# Side-chain replacements in a nanobody against a DUF2442 protein

A methionine near the end of a helix lay at the heart of this binding site, offering a greasy side chain to pack against and a backbone available for hydrogen bonding. It belonged to the target, a DUF2442 domain-containing protein from Mycobacteriaceae, and the binder was a nanobody (VHH) of 119 residues. All structures and binding outcomes here were computed predictions, not laboratory measurements.

Target sequence: MDLTGVRWEAVAEVSLRTTARGPVEEDVFFVFTYDDGTRIAIGLGDSDQLLPRLQALPGFDNEAFIRAMATSEEGSSVLWRR

Starting nanobody: QVQLQESGGGLVQAGGSLRLSCAASGYLGGTSDTAWYRQAPGKEREFVAAIFSNGILSYADSVKGRFTISRDNAKNTVYLQMNSLKPEDTAVYYCAAMLIIRRRRVLYWGQGTQVTVSS

Computed backbone of the complex, before any changes:
């Protein structure tokens, strides 16, 4: 576990969840799915080191991240799979 | 608050080059990501290129090897060098800045600059 509390060796998938609901909170979250199916969510704004750490993962999808950040729609986009 | 101004568009013949600029006025900080998008008449806006605050670059497949994104932090300006232009590159080009302010995503768009590539 590192600065974010993520068990990196156990992570099977990382996705980006965007919300369009809630007029004052249009938040963006990274959702980590572990090998056993448990999931944790960490807000994009909770750590300025999280995105760079994710971008170091082999196969991390930078284009999917940028596209999801530019949408106003609620959704989920897979950014990385082991 | 941030305002973005694109410049450098124009008419160019196929095979030519143009450099677009996206100048920011106001405070961006060192944590912003900047992207270029384009929209041709009758089409949806599509991703072109991005430069992340940590220097990572990303390009759409259709422009790889022809377009180069770069940044001059002293001028708060992001550039898109477009080489080997094709008529299919004709579009209005928009820059966008993506920031996190107070734990929320904030997205700014420029007004766009027209690029027209003649055959």
């Amino acid at each position: 576990m590192d600065l974010t509390g993520v068990r990196w060796e156990a992570v099977a998938e990382v996705s980006l969840r965007t919300t369009a609901r809630g007029p004052v909170e249009e938040d963006v979250f990274f959702v980590f799915t572990y090998d056993d199916g448990t999931r944790i969510a960490i807000g994009l704004g909770d750590s300025d080191q999280l995105l760079p750490r994710l971008q170091a993962l082999p196969g991390f999808d930078n284009e999917a991240f940028i596209r999801a950040m530019a949408t106003s729609e609620e959704g989920s986009s897979v950014l990385w799979r082991r | 608050q941030v305002q973005l101004q694109e410049s450098g568009g124009g008419l160019v013949q196929a095979g030519g080059s143009l450099r677009l600029s996206c100048a920011a006025s106001g405070y961006l900080g060192g944590t912003s990501d900047t992207a270029w998008y384009r929209q041709a008449p009758g089409k949806e806006r599509e991703f072109v290129a991005a430069i992340f605050s940590n220097g990572i670059l990303s390009y759409a497949d259709s422009v790889k090897g022809r377009f180069t994104i770069s940044r001059d932090n002293a001028k708060n300006t992001v550039y898109l060098q477009m080489n080997s232009l094709k008529p299919e590159d004709t579009a209005v080009y928009y820059c966008a800045a993506m920031l996190i302010i107070r734990r929320r995503r904030v997205l700014y768009w420029g007004q766009g600059t027209q690029v027209t590539v003649s055959s």

Numbering ran sequentially along each chain and followed no antibody scheme. On the target, that methionine, M69, formed a hydrophobic surface with F65 and I66, near loops carrying L44 and the acidic E26, D27 and D46. Each step made one replacement in the incumbent, the best nanobody so far.

## Step 1: R to S at position 105

The binder's R105, in CDR3, lay against target V28 and M69 and hydrogen-bonded to the backbone of A68, M69 and T71. Predicted binding by the serine variant trailed far behind that of the incumbent, which stayed. No reliable binding pose emerged, probably because serine was too short to reach those backbone groups.

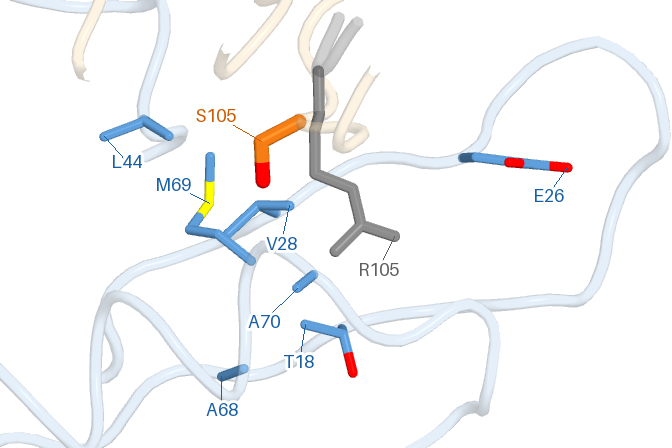
R to S at position 105, laid onto the earlier design's pose, with the old side chain gray, the new one orange and target residues including V28, A68 and M69 blue. Only one of the repeated predictions is pictured each time, with dashes for its possible hydrogen bonds; only those that persist from model to model count as bonds in the text.

## Step 2: S to I at position 32

In CDR1, the binder's S32 had no steady contact with the target. The isoleucine variant's predicted affinity increased, and it became the incumbent. I32 rested on target F65, while binder M98 lost its contact with target I66. A branched hydrocarbon likely covered the aromatic ring better than a small hydroxyl side chain could.

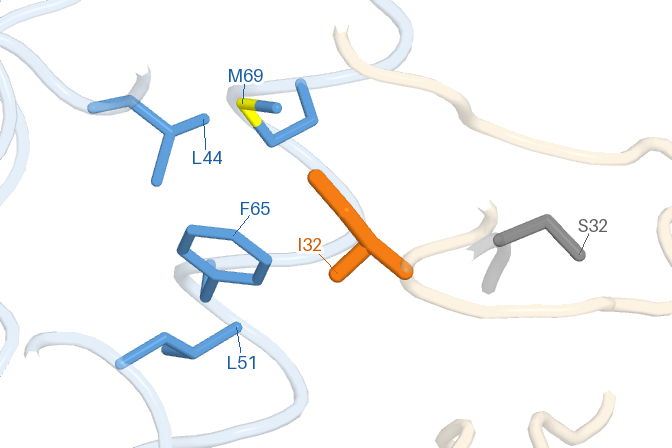
S to I at position 32, with target L44, L51, F65 and M69.

## Step 3: R to Q at position 105

Alongside its earlier contacts, binder R105 now touched target T18 and D27, forming a salt bridge and a main-chain hydrogen bond with the latter. When glutamine was evaluated, this binder was predicted to bind far more weakly than the incumbent and was dropped. It could not be placed with confidence. Glutamine could still donate hydrogen bonds, but presumably lacked the necessary reach and charge.

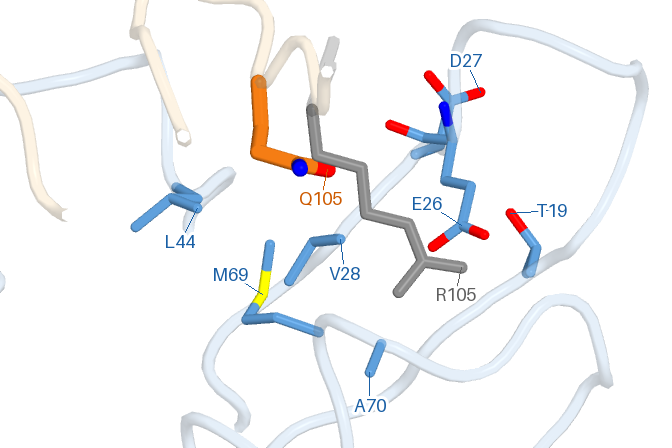
R to Q at position 105, with target T19, D27, V28 and M69.

## Step 4: F to Y at position 52

The binder's F52, in CDR2, sat among target L51, Q55, N62, F65 and I66. Modelled binding by the tyrosine variant fell far short of the incumbent's, so phenylalanine stayed. The variant's pose was uncertain. Tyrosine added only a hydroxyl, which suggested a snug, largely nonpolar pocket with no room or partner for that group.

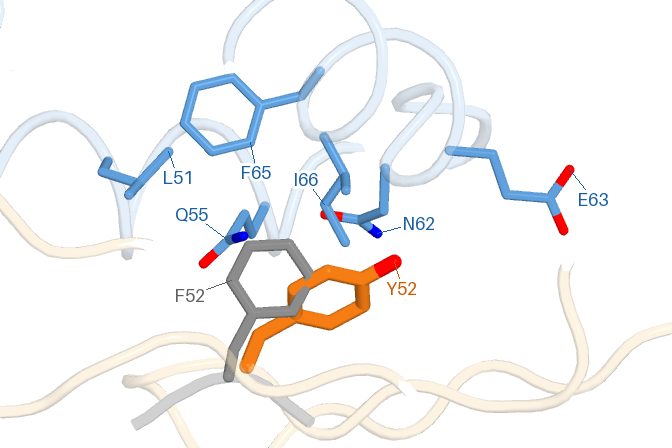
F to Y at position 52, with target L51, N62, F65 and I66.

## Step 5: I to W at position 100

In CDR3, binder I100 leaned on L44 in a target loop. The tryptophan variant's computed affinity decreased sharply, and the incumbent held. No dependable complex was predicted. Both residues were hydrophobic, so the bulk of the indole ring was the likelier problem.

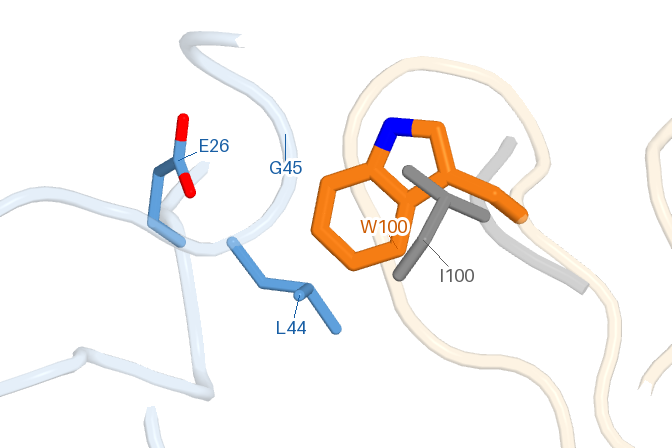
I to W at position 100, with target E26, L44 and G45.

## Step 6: I to R at position 56

The binder's I56, in CDR2, lay against Q55 on a target helix. Arginine was evaluated here, and the variant, expected to bind much more weakly than the incumbent, was set aside. Its placement was unresolved. A long, charged side chain may have been costly to fit where a compact nonpolar one had sat.

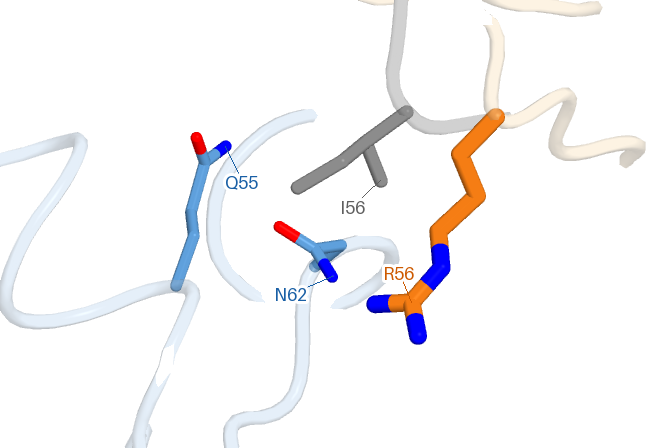
I to R at position 56, with target Q55 and N62.

## Step 7: I to L at position 100

Binder I100, still resting on target L44, was exchanged for its isomer leucine. Predicted binding by this variant far surpassed that of the incumbent, and the replacement was carried forward.

L100 kept the L44 contact. Elsewhere, binder R103 gained packing against target G45 and binder R105 gained a hydrogen bond to the backbone of target T19, while framework Y37 stopped touching target A70. Moving the side-chain branch one carbon outward may have let CDR3 settle more closely against the target's loops.

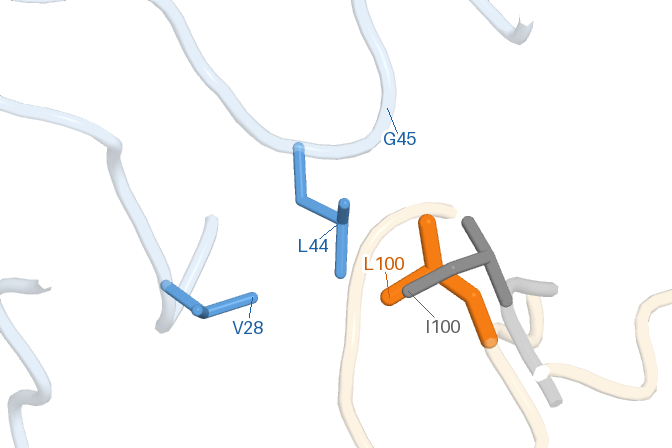
I to L at position 100, with target V28, L44 and G45.

## Step 8: M to L at position 98

The binder's M98, in CDR3, touched target M69. The leucine variant's predicted affinity decreased, so methionine remained. L98 still met M69, but binder R105 lost its contact with target V28 and its bond to the T19 backbone. The flexible, unbranched methionine perhaps accommodated that arginine better.

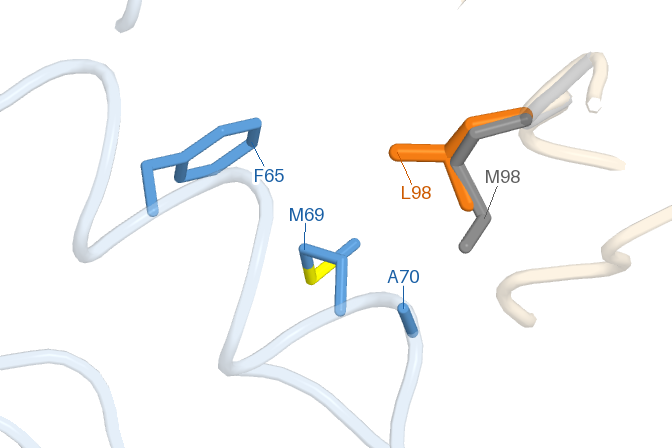
M to L at position 98, with target F65, M69 and A70.

## Step 9: R to F at position 105

Binder R105 now paired with target D27, lay against T18, V28 and M69, and bonded to the backbone of T19, A68, M69 and T71. Once evaluated, the phenylalanine variant was predicted to bind far more weakly than the incumbent, which stood. No trustworthy pose was found. The ring offered bulk but no charge or hydrogen-bond donor, a likely reason for the loss.

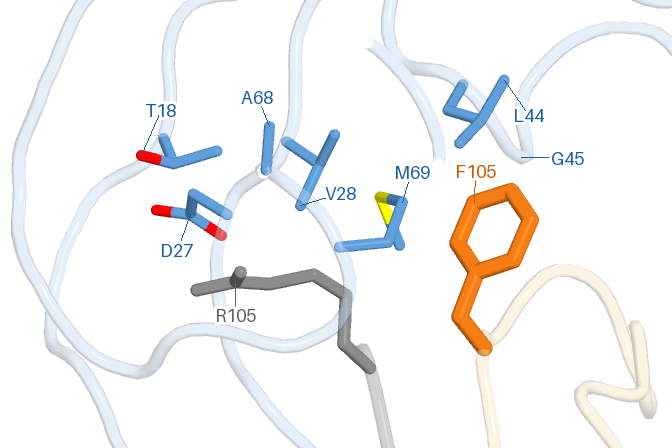
R to F at position 105, with target T18, D27, V28 and M69.

## Step 10: L to N at position 100

The binder's L100 covered target L44. Computed binding by the asparagine variant lagged far behind the incumbent's, and leucine was retained. The complex was too uncertain to interpret. Asparagine roughly matched leucine's shape, so its polar amide was probably a poor partner for the target's hydrocarbon.

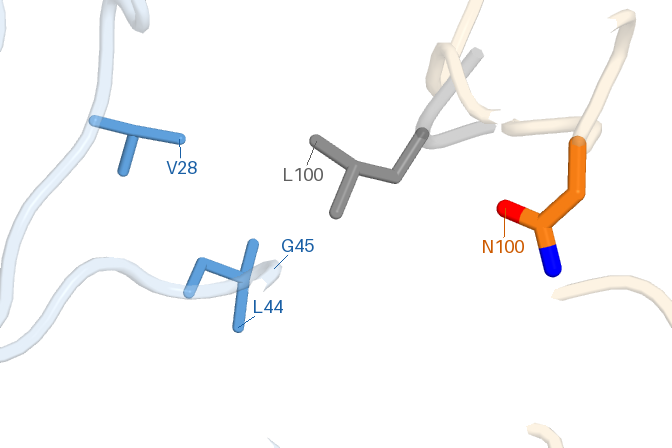
L to N at position 100, laid onto the earlier design's pose, with target V28, L44 and G45.

## Step 11: R to N at position 104

In CDR3, binder R104 touched target P23 and D27 and hydrogen-bonded to the G22 backbone. The asparagine variant's predicted affinity was roughly maintained, and the incumbent was kept. N104 preserved the packing and bonded instead to target D27 and the E25 backbone. This loop apparently offered alternative polar partners, making a positive charge here dispensable.

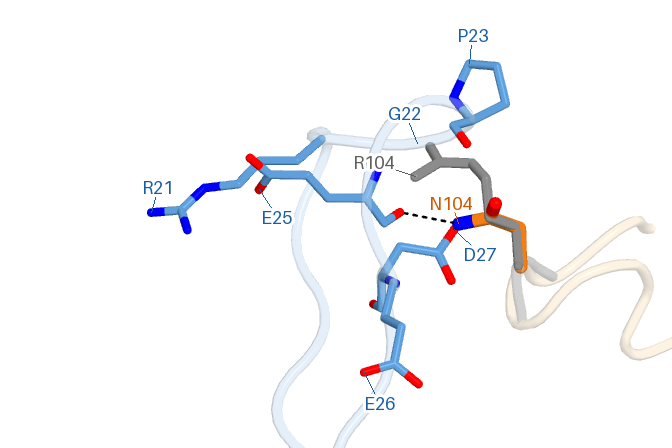
R to N at position 104, with target G22, P23, E25 and D27.

## Step 12: F to Y at position 52

Tyrosine was tried again, now in a binder carrying L100, where F52 contacted target L51, N62, F65 and I66. Predicted binding by the variant trailed the incumbent's by a wide margin, and it was discarded. Again no reliable pose emerged, suggesting that the change in CDR3 had not eased the hydroxyl's poor fit.

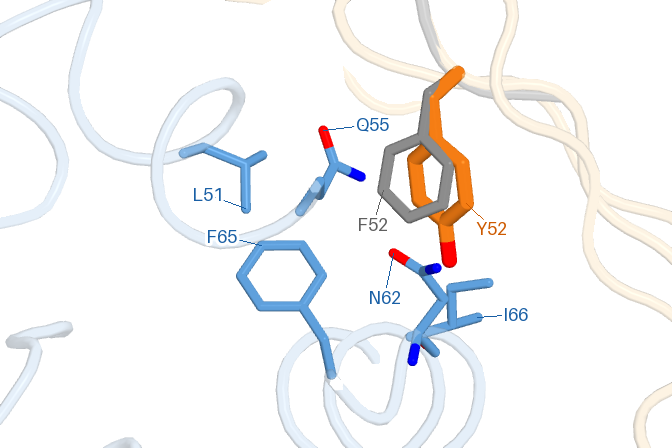
F to Y at position 52, laid onto the earlier design's pose, with target L51, N62, F65 and I66.

## Step 13: F to N at position 52

Asparagine next replaced the binder's ring among target L51, N62, F65 and I66. This variant's modelled affinity decreased greatly, so F52 stayed. Its position on the target was unclear. A small amide presumably left the pocket underfilled while bringing polarity to a greasy surface.

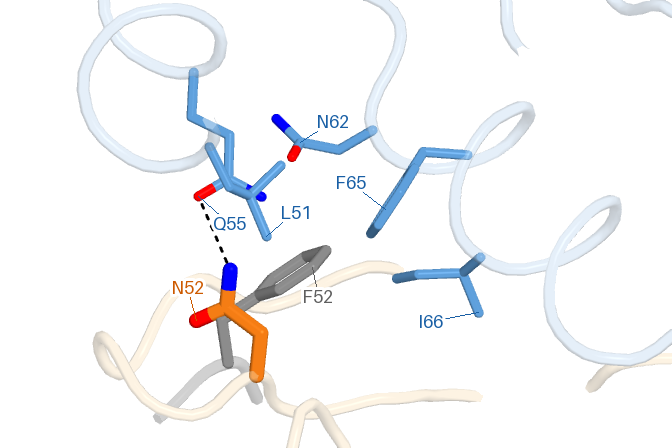
F to N at position 52, with target L51, N62, F65 and I66.

## Step 14: I to L at position 56

Binder I56 still rested against target Q55. Leucine was evaluated, and this binder was predicted to bind about as strongly as the incumbent, which remained in place. L56 made the same contact. The position seemed to suit a medium-sized aliphatic residue, wherever it branched.

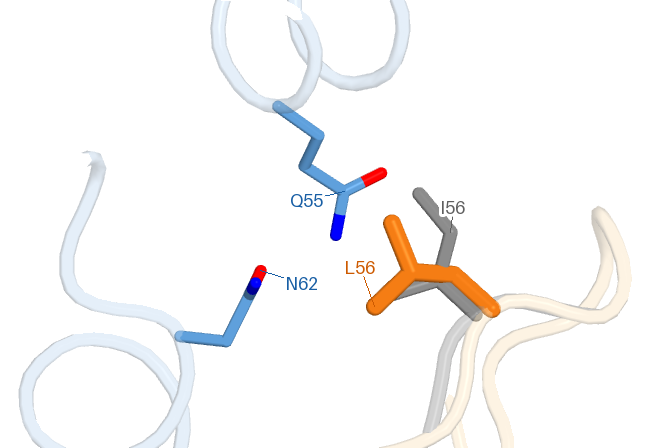
I to L at position 56, with target Q55 and N62.

## Step 15: I to R at position 32

The binder's I32 lay on target F65. Computed binding by the arginine variant fell far below the incumbent's, and isoleucine was kept. R32 found no stable partner. Binder Y37 and M98 gained contact with target I66, but binder R103 lost its packing on target G45, and binder R105 its bond to the target's M69 backbone. The charged group probably avoided the hydrophobic patch and shifted the fit.

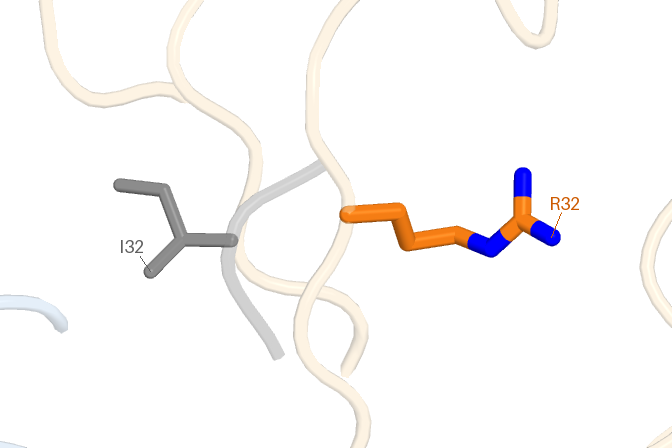
I to R at position 32, with the old binder laid onto the new pose.

## Step 16: S to L at position 58

In CDR2, binder S58 only grazed target N62, E63 and I66. The leucine variant's expected affinity decreased steeply, leaving the incumbent unchanged. L58 did press against N62 and E63, but binder F52 lost target L51, and binder R105 lost its packing on target D27 and its bond to the T19 backbone. The added bulk may have nudged the nanobody away from more valuable contacts.

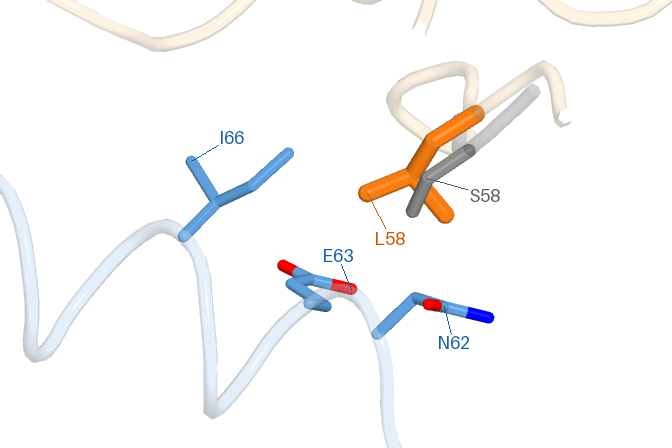
S to L at position 58, with target N62, E63 and I66.

## Step 17: D to Y at position 33

The binder's D33, in CDR1, made only glancing contact with target F65 and I66. On evaluation, the tyrosine variant was predicted to bind more strongly than the incumbent and took its place.

Y33 lay across target F65, I66 and M69 and hydrogen-bonded to the I66 backbone, while binder A50 lost contact with I66. The gain plausibly came from trading a charge beside a hydrophobic surface for a ring that covered it and a hydroxyl with a partner.

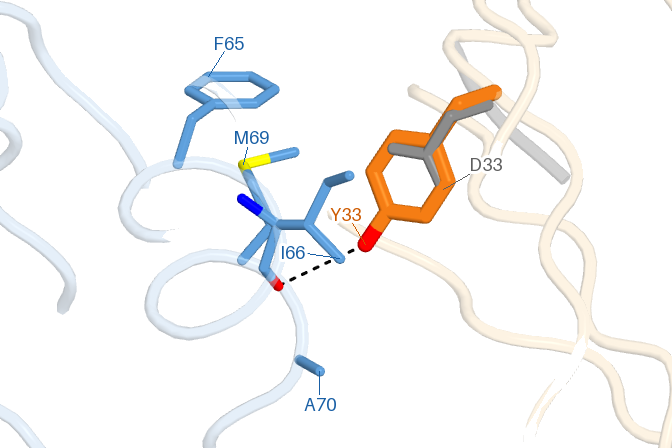
D to Y at position 33, with target F65, I66, M69 and A70.

## Step 18: Y to H at position 33

Histidine replaced binder Y33, which had spanned target F65, I66 and M69. Predicted binding by this variant trailed far behind the incumbent's, so tyrosine stayed.

H33 merely brushed target L51, F65 and I66. Binder A50 and M98 regained I66, but binder I32 lost F65, and binder R103 and R105 lost their bonds to the target backbone at G45 and M69, respectively. The smaller, more polar ring apparently could not reproduce tyrosine's coverage or reach.

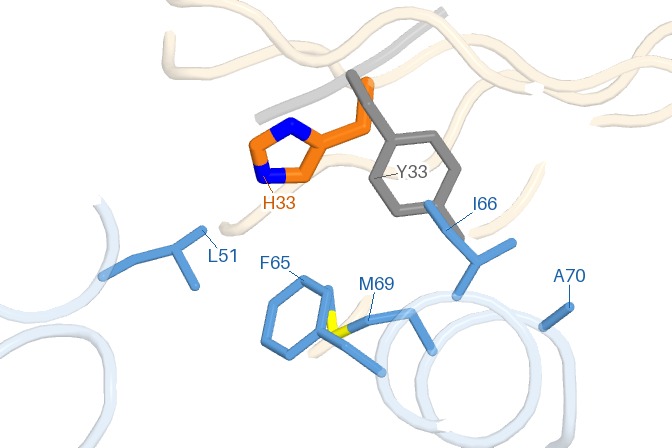
Y to H at position 33, with target L51, F65, I66 and M69.

## Step 19: R to I at position 105

Binder R105 still held its salt bridge to target D27, its packing and its network of backbone bonds. Isoleucine was evaluated, and this binder, predicted to bind far more weakly than the incumbent, was not kept.

I105 touched target V28, L44 and M69 but formed no polar bonds. Binder L100 moved from target L44 to G45, and binder I32 and R103 lost packing, although binder Y37 and A50 gained some. Hydrophobic contact alone seemed unable to replace arginine's polar network.

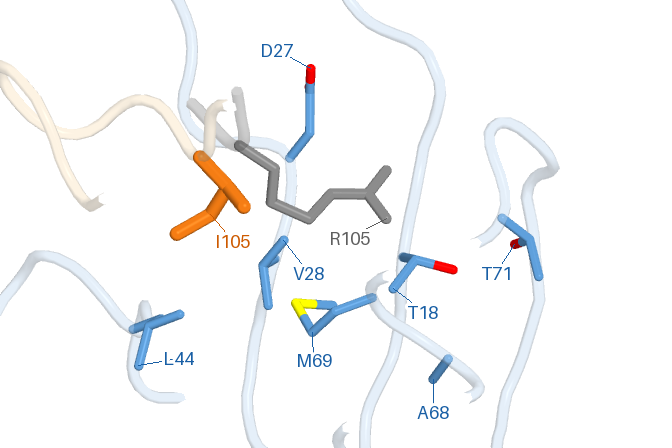
R to I at position 105, with target D27, V28, L44 and M69.

## The final design

The best design carried S to I at position 32, D to Y at position 33 and I to L at position 100. Its predicted binding was far better than that of the starting nanobody, and its interface was modelled with confidence.

Final nanobody: QVQLQESGGGLVQAGGSLRLSCAASGYLGGTIYTAWYRQAPGKEREFVAAIFSNGILSYADSVKGRFTISRDNAKNTVYLQMNSLKPEDTAVYYCAAMLLIRRRRVLYWGQGTQVTVSS

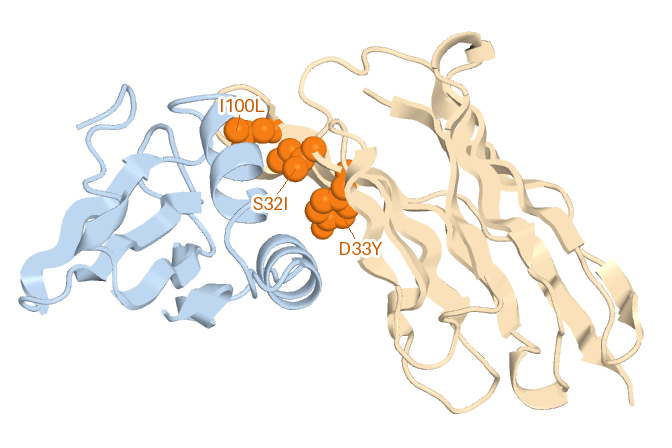
The whole final complex, with the target pale blue, the binder pale orange and the side chains that differ from the start as orange spheres.

## What this target wanted from a binder

The predictions favored arginine at binder position 105, where it linked target D27 to the backbone around M69. Serine, glutamine, phenylalanine and isoleucine all fared far worse. Binder R103 added salt bridges to target E26 and D46, although no replacement tested its contribution.

Over target F65, I66 and M69, the predictions favored closely fitted hydrophobic side chains on the binder: isoleucine at 32, tyrosine with its hydrogen bond at 33, phenylalanine at 52 and methionine at 98. Against target L44, they favored leucine at 100. There was some latitude for leucine at 56 and asparagine at 104.

The binder changes to avoid, by these predictions, were added polarity at 52 or 100, arginine at 32 or 56, histidine at 33, and extra bulk such as leucine at 58 or tryptophan at 100.